The binder covers a patch of strands and neighboring loops on VirB7, a putative type IV secretion lipoprotein from Sphingomonas. Aromatic and methionine side chains lie there among polar and charged ones.

Target: MKRSLLALPIAAMLAGCLSTPPPPPAPYRAIGTEPFWNLLIDEHHITFTQMDGQPVQQPTPRPINGIAGEIYQTPRIHVNIVHSRSCSDGMSDRVYPDTVQVDVDGRRFNGCGGL

Starting 89-residue minibinder: DRLLERVRRRIEREARRNGLDIEVEIRARGDRITMVLRIVDLRTGERGERRLRMGRSFLEQNAEELIAALSSRKMANKAIAAYRRAVNQ

The two are predicted to dock like this:
Amino acid sequence: MKRSLLALPIAAMLAGCLSTPPPPPAPYRAIGTEPFWNLLIDEHHITFTQMDGQPVQQPTPRPINGIAGEIYQTPRIHVNIVHSRSCSDGMSDRVYPDTVQVDVDGRRFNGCGGL
Amino acid sequence: DRLLERVRRRIEREARRNGLDIEVEIRARGDRITMVLRIVDLRTGERGERRLRMGRSFLEQNAEELIAALSSRKMANKAIAAYRRAVNQ
Repeated sequence: MKRSLLALPIAAMLAGCLSTPPPPPAPYRAIGTEPFWNLLIDEHHITFTQMDGQPVQQPTPRPINGIAGEIYQTPRIHVNIVHSRSCSDGMSDRVYPDTVQVDVDGRRFNGCGGL
Repeated sequence: DRLLERVRRRIEREARRNGLDIEVEIRARGDRITMVLRIVDLRTGERGERRLRMGRSFLEQNAEELIAALSSRKMANKAIAAYRRAVNQ
């Protein structure tokens, strides 16, 4: 007696109706090597980090968009992104799409973005 | 520690492709990472050393960019020049 009863064909139909939301986009990343620093821009925060010390974090503003790139302005962090299509970090042989300048608490940091 | 071993291996491997022998020593104490790079330029025999301190999260976030920079000839040339200056003191 070998009749397998497939008891749940209805459950398979119901599973086809489920969907998941898309994942949030990855943060925008920029880096520099002289000195080493990292910048992350996501929906909520701009975060500037050096190798040692405390990160500086600010709420992400609506960017100012231009033909050549974007500007983000906050009280402590100003970001200028230029879509130069070629940026060298000055140390490695890697080439990045964007040239990035960051001013943090009155100090200028230069590097690349679009990782 | 999988991250630290991966970073060490990658720097050493990429350095050889650039004509460099870089011995990487990584020490972790909690969140604090110390790296010592002992460099030999295989083209000239010249020696250098570089010491770095960073947070673990910074290393995690920037591993690929750090590997590329710390295996580069430009980094090595700077470290060798600094070593040469110290020896001449």

The binder's third strand runs along target Met51, its second helix covers target Phe36, and its third helix meets target Gly90 and Met91. Nothing here is measured in a lab: structures and outcomes alike are computed. Swapped residues always belong to the binder, and the partners they touch to the target. Each design is made from, and compared with, the best so far, called the working design.

Arg50→Lys/Ala68→Thr changes a strand arginine that grazes Phe36 and Met91 and a second-helix alanine resting on Arg94. Carrying these swaps, the binder is predicted to bind far worse than the starting design. It cannot be placed reliably on the target, so no contacts explain the loss.

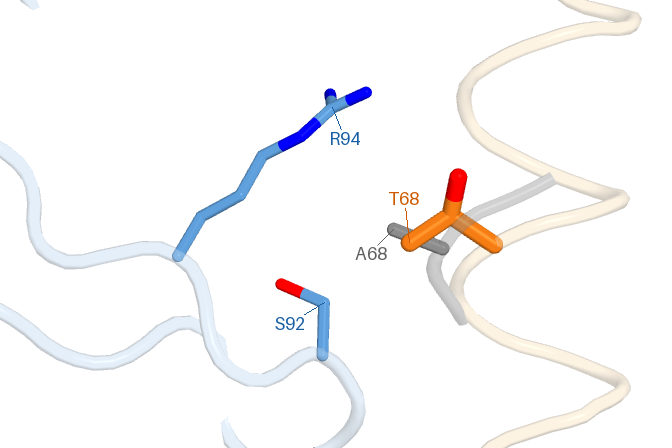
Ala68→Thr beside target Ser92 and Arg94, with the old side chain gray, the new one orange and target residues blue. The close-ups each come from a single predicted structure, whose polar contacts are dashed; the text goes by what most predictions agree on, which may be fewer bonds.

Consider Asn18→Lys/Gly55→Lys. Asn18, in the first helix, has no stable partner, while Gly55 pairs its strand backbone with that of Met51. Predicted affinity is raised, and this becomes the working design. Lys18 forms a salt bridge with Asp93, and Lys55 keeps the pairing while hydrogen bonding to the Gly53 backbone. Either new polar link could account for the gain.

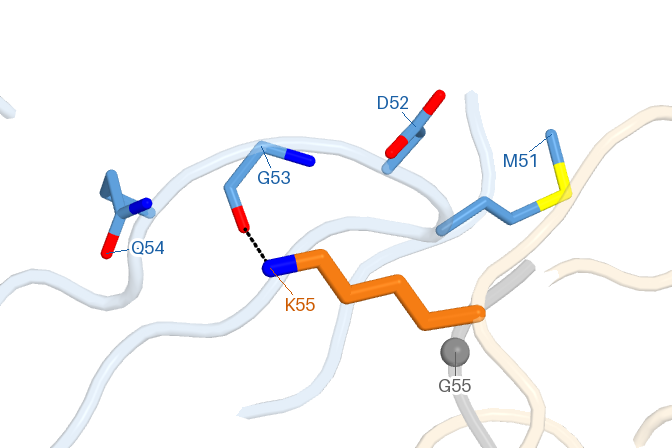
Gly55→Lys beside target Met51, Asp52, Gly53 and Gln54.

Ser71→Thr/Met75→Gly alters a second-helix serine with no lasting contact and a third-helix methionine lying against Met91. The pair is modelled as affinity-neutral and is not kept. Gly75 hardly reaches Met91, but binder Lys78 gains a hydrogen bond to the Gly90 backbone, perhaps offsetting the lost packing.

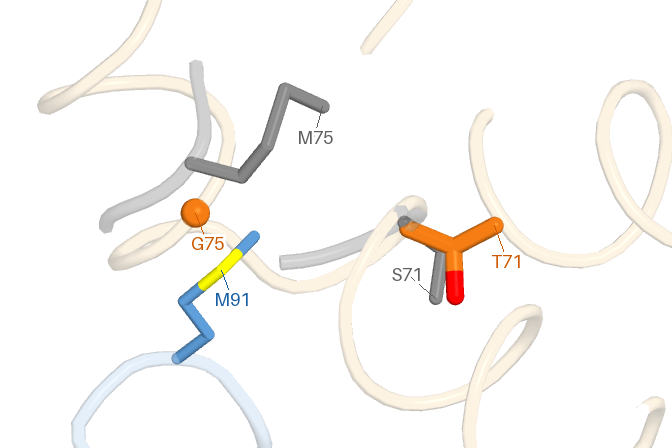
Ser71→Thr and Met75→Gly with target Met91.

Ala81→Arg/Val87→Leu, at third-helix positions off the interface, has a neutral influence on predicted binding. Neither new side chain engages the target, which probably explains the indifference, and the working design stands.

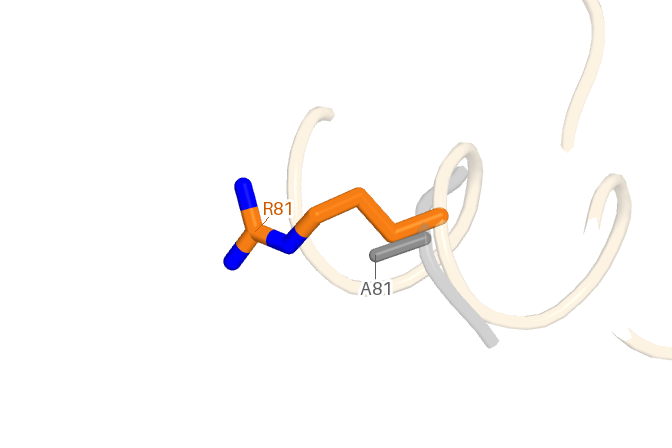
Ala81→Arg, with no target residue near enough to draw.

Phe58→Gln/Ala69→Val changes two second-helix residues. Phe58 nestles among Phe36, Trp37, Thr49, Gln50 and Met51, and Ala69 touches Phe36 and Met91. This binder is expected to bind worse. Gln58 hydrogen bonds to Asn38 but keeps only Thr49 of the ring's partners, Val69 adds Thr33, and binder Lys55 loses its backbone pairing. A polar amide seems a poor substitute for broad aromatic packing, though the valine may share the blame.

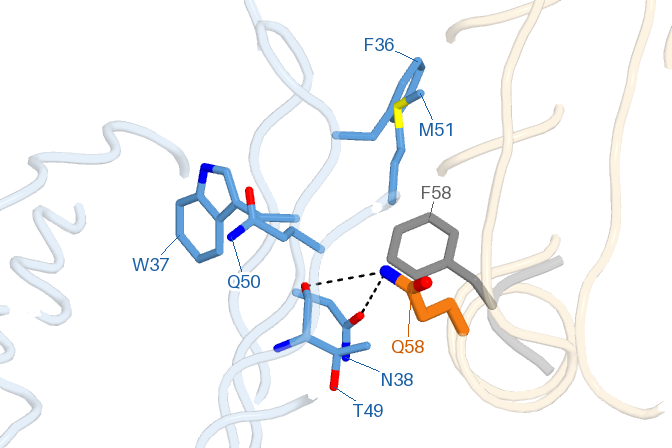
Phe58→Gln among target Phe36, Trp37, Asn38, Thr49 and Met51.

Take Ala69→Ser/Leu70→Phe, where both original residues touch Phe36 and the alanine also meets Met91. Computed affinity is essentially unchanged, and neither swap is kept. Both replacements retain those partners, suggesting that serine is small enough to stand in for alanine.

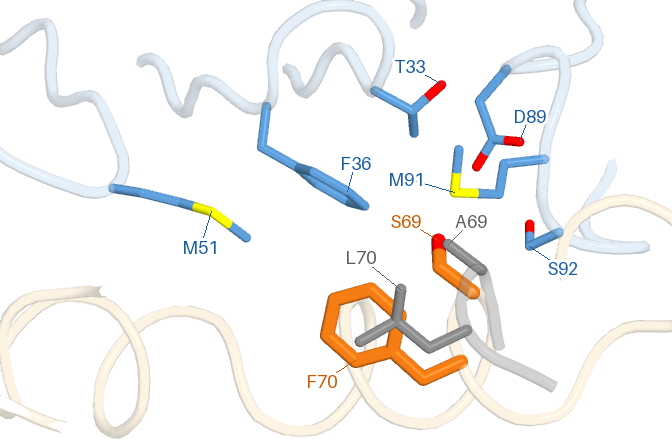
Ala69→Ser and Leu70→Phe near target Phe36, Met51 and Met91.

Phe58→Glu/Ser72→Trp replaces the same aromatic ring and a loop serine that hydrogen bonds to the Met91 backbone. The pair is predicted to be strongly affinity-reducing. No dependable pose emerges, but burying a charge near target Phe36 or crowding the loop could each be costly.

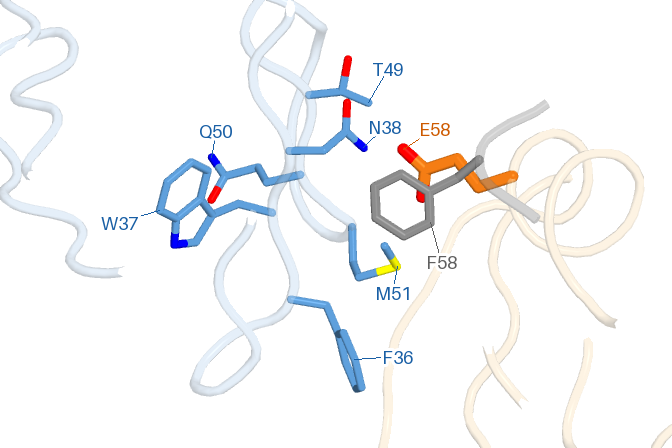
Phe58→Glu among target Phe36, Trp37, Thr49 and Met51.

Glu12→Arg/Glu64→Asp involves a first-helix residue with no steady partner and a second-helix residue that just brushes Arg94. It favors predicted binding, and both swaps join the working design. Neither position gains a contact, although binder Phe58 now packs against Asn38 and binder Glu65 against Leu115. The cause is unclear and may be indirect, such as the more positive net charge.

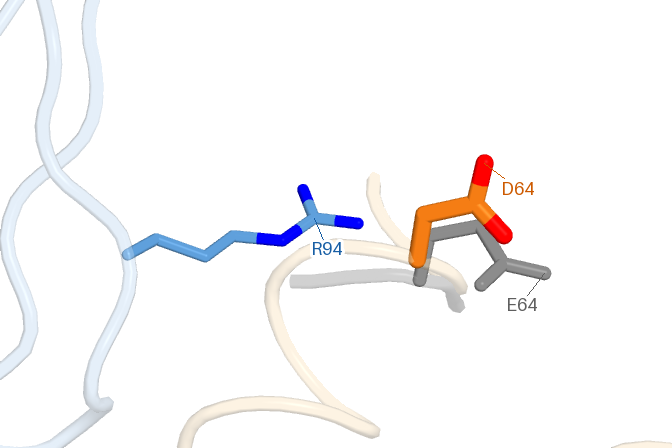
Glu64→Asp near target Arg94.

Leu70→Phe/Met75→Ala changes residues lying on Phe36 and Met91, respectively. With these swaps, the binder is predicted to bind worse. Both contacts survive, while binder Glu65 trades packing on Leu115 for Arg94. Phe70 and a shortened residue 75 have each appeared in neutral designs, so the loss has no obvious explanation.

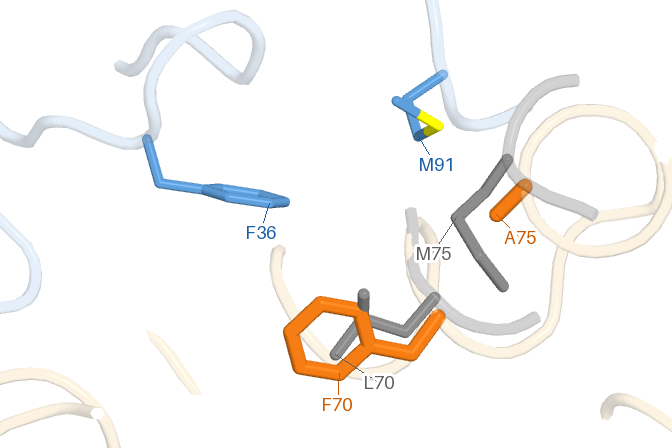
Leu70→Phe and Met75→Ala with target Phe36 and Met91.

Consider Arg53→Trp/Asn62→Gln. The strand arginine skims Met51 and Asp52, while the second-helix asparagine hydrogen bonds to Arg29 and Asn38. Modelled affinity is sharply lowered. Trp53 remains marginal, Gln62 holds Asn38 but loses Arg29, and binder Leu70 leaves Phe36. The longer amide may fit this polar site poorly, though its effect is not isolated.

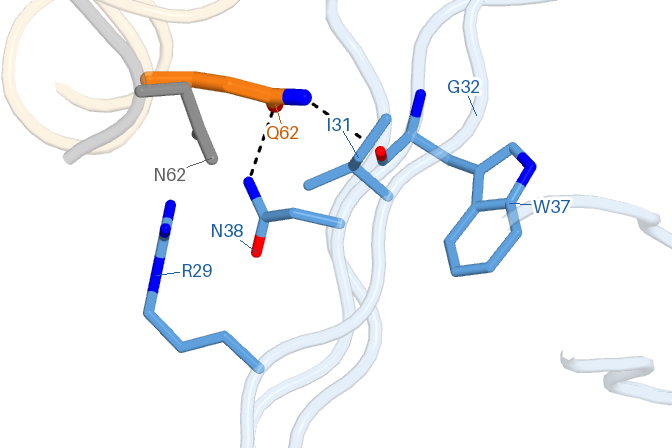
Asn62→Gln near target Arg29, Ile31 and Asn38.

Ser72→Gly/Met75→Gly removes the serine that bonds to the Met91 backbone and the methionine that leans on the same residue. The pair is computed to be affinity-enhancing and is carried forward. Gly72 makes only glancing contact, but Gly75 forms a backbone-to-backbone hydrogen bond with Met91. Binder Arg50 settles against Met91 too, and binder Arg32 gains a salt bridge with Asp52. Losing both side chains may let the backbones approach. Since Met75→Gly is neutral alongside Ser71→Thr, any benefit from it seems to depend on context.

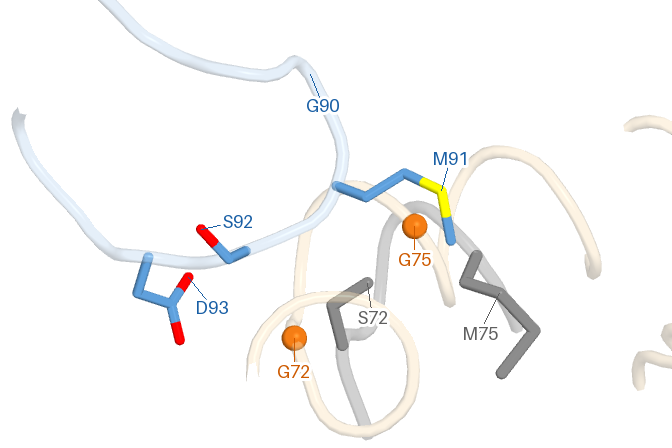
Ser72→Gly and Met75→Gly along target Gly90 to Asp93.

Lys55→Pro/Gly72→Ser replaces the lysine bonded to the Met51 and Gly53 backbones and the glycine skirting Met91 to Asp93. It strongly disfavors predicted binding. Ser72 recovers its old hydrogen bond, but Pro55 merely rests on Met51, and the salt bridges to target Asp52 and Asp93 disappear. Proline lacks an amide hydrogen and suits strands poorly, which plausibly breaks the pairing.

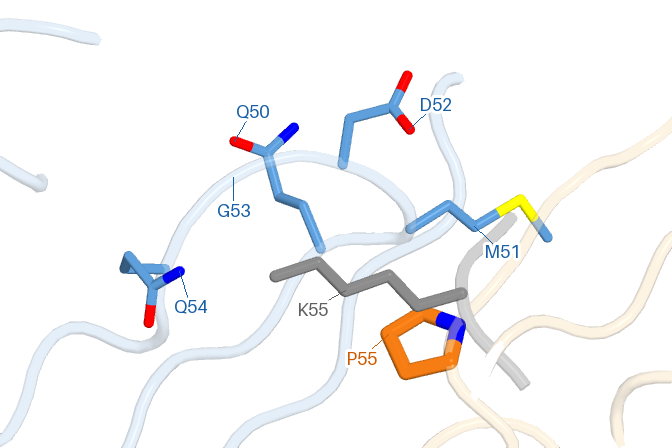
Lys55→Pro along target Gln50 to Gln54.

Arg53→Phe/Gly75→Trp puts aromatic rings where the arginine grazes Met91's fellow methionine, target Met51, and where the glycine bonds to the Met91 backbone. The binder is expected to bind far worse. Phe53 adds no contact, and Trp75 exchanges the hydrogen bond for packing, suggesting that its bulk holds the backbones apart.

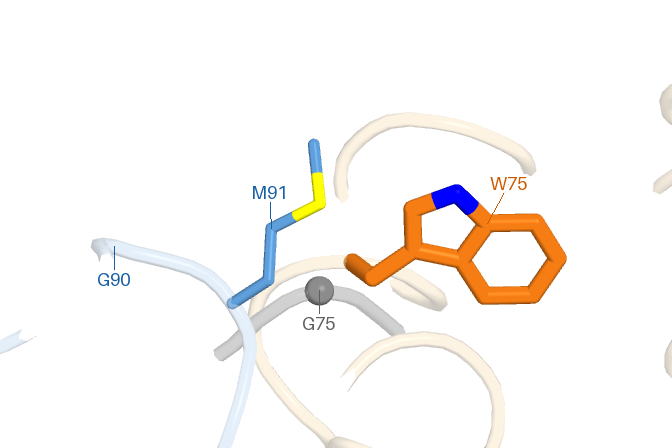
Gly75→Trp beside target Gly90 and Met91.

Take Lys55→Gly/Ala69→Leu, at the strand position bonded to Met51 and Gly53 and the helix position facing Phe36 and Met91. Predicted affinity is lowered. Gly55 keeps only the Met51 bond. Leu69 additionally reaches Ile31, Thr33 and Asp89, yet the salt bridges to target Asp52 and Asp93 are lost. The leucine may win its contacts by displacing the binder.

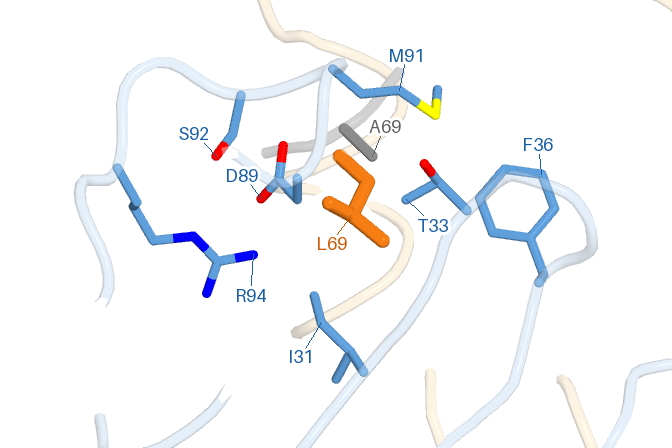
Ala69→Leu among target Ile31, Thr33, Phe36, Asp89 and Met91.

Lys55→Tyr/Lys74→Tyr replaces that same strand lysine and a third-helix lysine that hydrogen bonds to Ser88 while lying across Gly90 and Met91. The pair is modelled as affinity-reducing. Both tyrosines pack against the target and make backbone bonds with it, but the hydrogen bonds to Gly53 and Ser88 are gone. Flexible lysines may serve these polar groups better than rigid rings do.

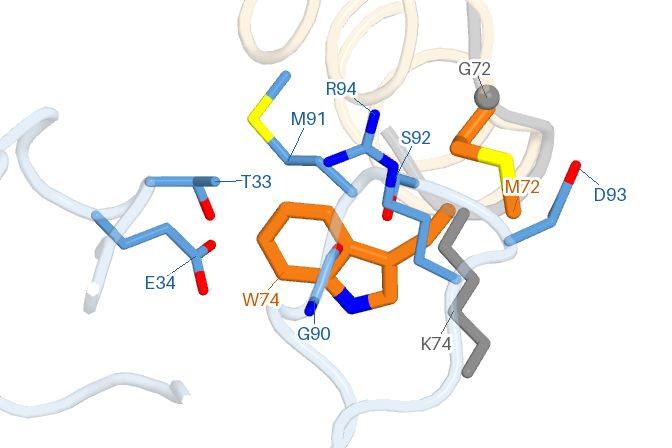
Lys74→Tyr near target Ser88, Gly90 and Met91.

Gly72→Met/Lys74→Trp, at the glycine skirting Met91 and the lysine bonded to Ser88, strongly disfavors predicted binding. The pose is too uncertain to read, although two bulky additions could well crowd this target loop.

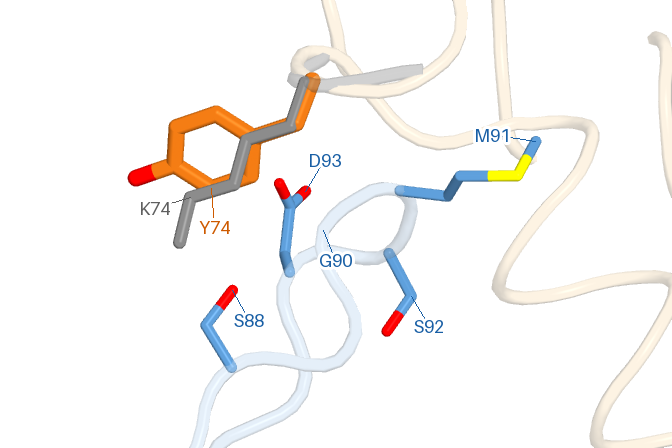
Gly72→Met and Lys74→Trp laid onto the earlier design's pose, near target Glu34 and Gly90 to Arg94.

Ala69→Tyr/Lys74→Arg enlarges the alanine facing Phe36 and Met91 and conserves the charge beside Ser88. Carrying both, the binder is predicted to bind far worse. Arg74 retains the lysine's contacts and adds a bond to the Ser92 backbone. Tyr69 reaches Thr33 and Met51, but binder Phe58 loses Trp37 and binder Leu70 loses Phe36. Crowding by the tyrosine seems the likelier cause.

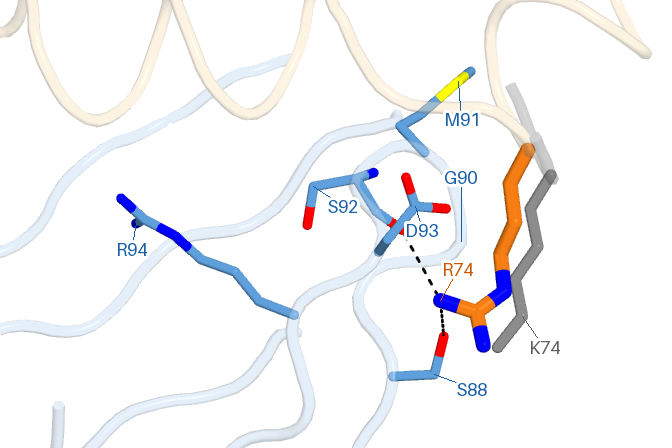
Lys74→Arg near target Ser88, Gly90, Met91 and Ser92.

Consider Phe58→Leu/Gly75→Ile, which changes the ring spanning Phe36 to Met51 and the glycine bonded to Met91. Computed affinity is greatly lowered. Leu58 touches Phe36, Trp37 and Asn38 but no longer Thr49, Gln50 or Met51. Ile75 keeps the backbone bond and adds packing, while binder Lys18 loses Asp93. Hydrophobicity alone may not suffice at position 58, though bulk at 75 could also contribute.

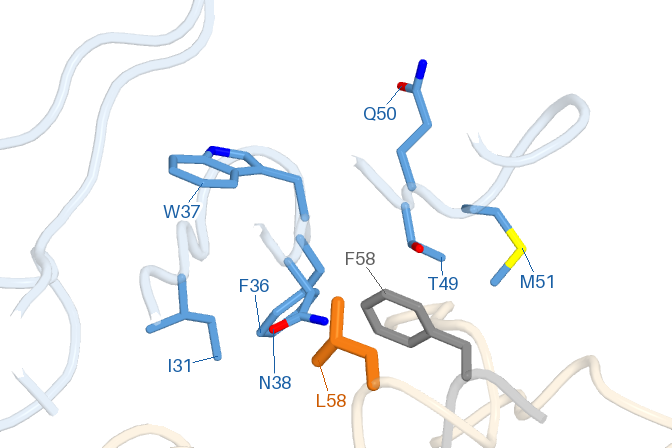
Phe58→Leu among target Phe36, Trp37, Asn38, Thr49 and Met51.

Phe58→Asp/Lys78→Leu removes that ring and a third-helix lysine linked to Glu34 by a salt bridge and to Gly90 by a hydrogen bond. The pair is predicted to be strongly affinity-reducing. No reliable complex results, plausibly because aspartate brings charge to a largely nonpolar site and leucine can make neither of the lysine's bonds.

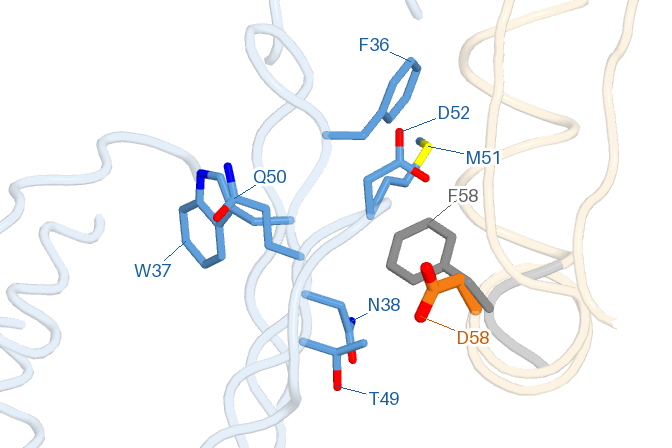
Phe58→Asp near target Phe36, Trp37, Met51 and Asp52.

The best design overall carries Glu12→Arg/Asn18→Lys/Gly55→Lys/Glu64→Asp/Ser72→Gly/Met75→Gly. Its interface is confidently modelled, and it is predicted to bind far better than the start.

Final sequence: DRLLERVRRRIRREARRKGLDIEVEIRARGDRITMVLRIVDLRTGERGERRLRMKRSFLEQNADELIAALSGRKGANKAIAAYRRAVNQ

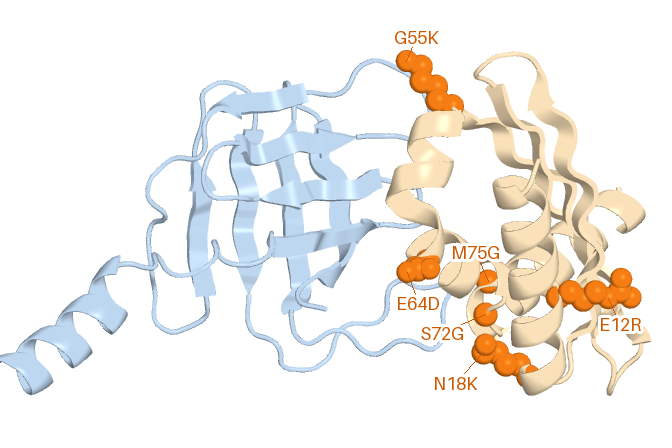
The final complex, with the target pale blue, the binder pale orange and side chains that differ from the start as orange spheres.

The predictions favor a nonpolar center over target Phe36, Met51 and Met91: phenylalanine at binder position 58, a small residue at 69, and hydrophobic support from 52, 54, 66 and 70. Backbone hydrogen bonds flank it, from binder Lys55 to target Met51 and from binder Gly75 to target Met91, with another glycine at 72. Around the rim, they favor binder Asn62 against target Asn38, and basic side chains at 18, 32, 74 and 78 facing target Asp93, Asp52, Ser88 and Glu34, respectively. Because the swaps come in pairs, individual roles remain inferences, but the predictions argue against replacing Phe58, putting proline at 55 or aromatics at 74, and placing bulky side chains at 69, 72 or 75.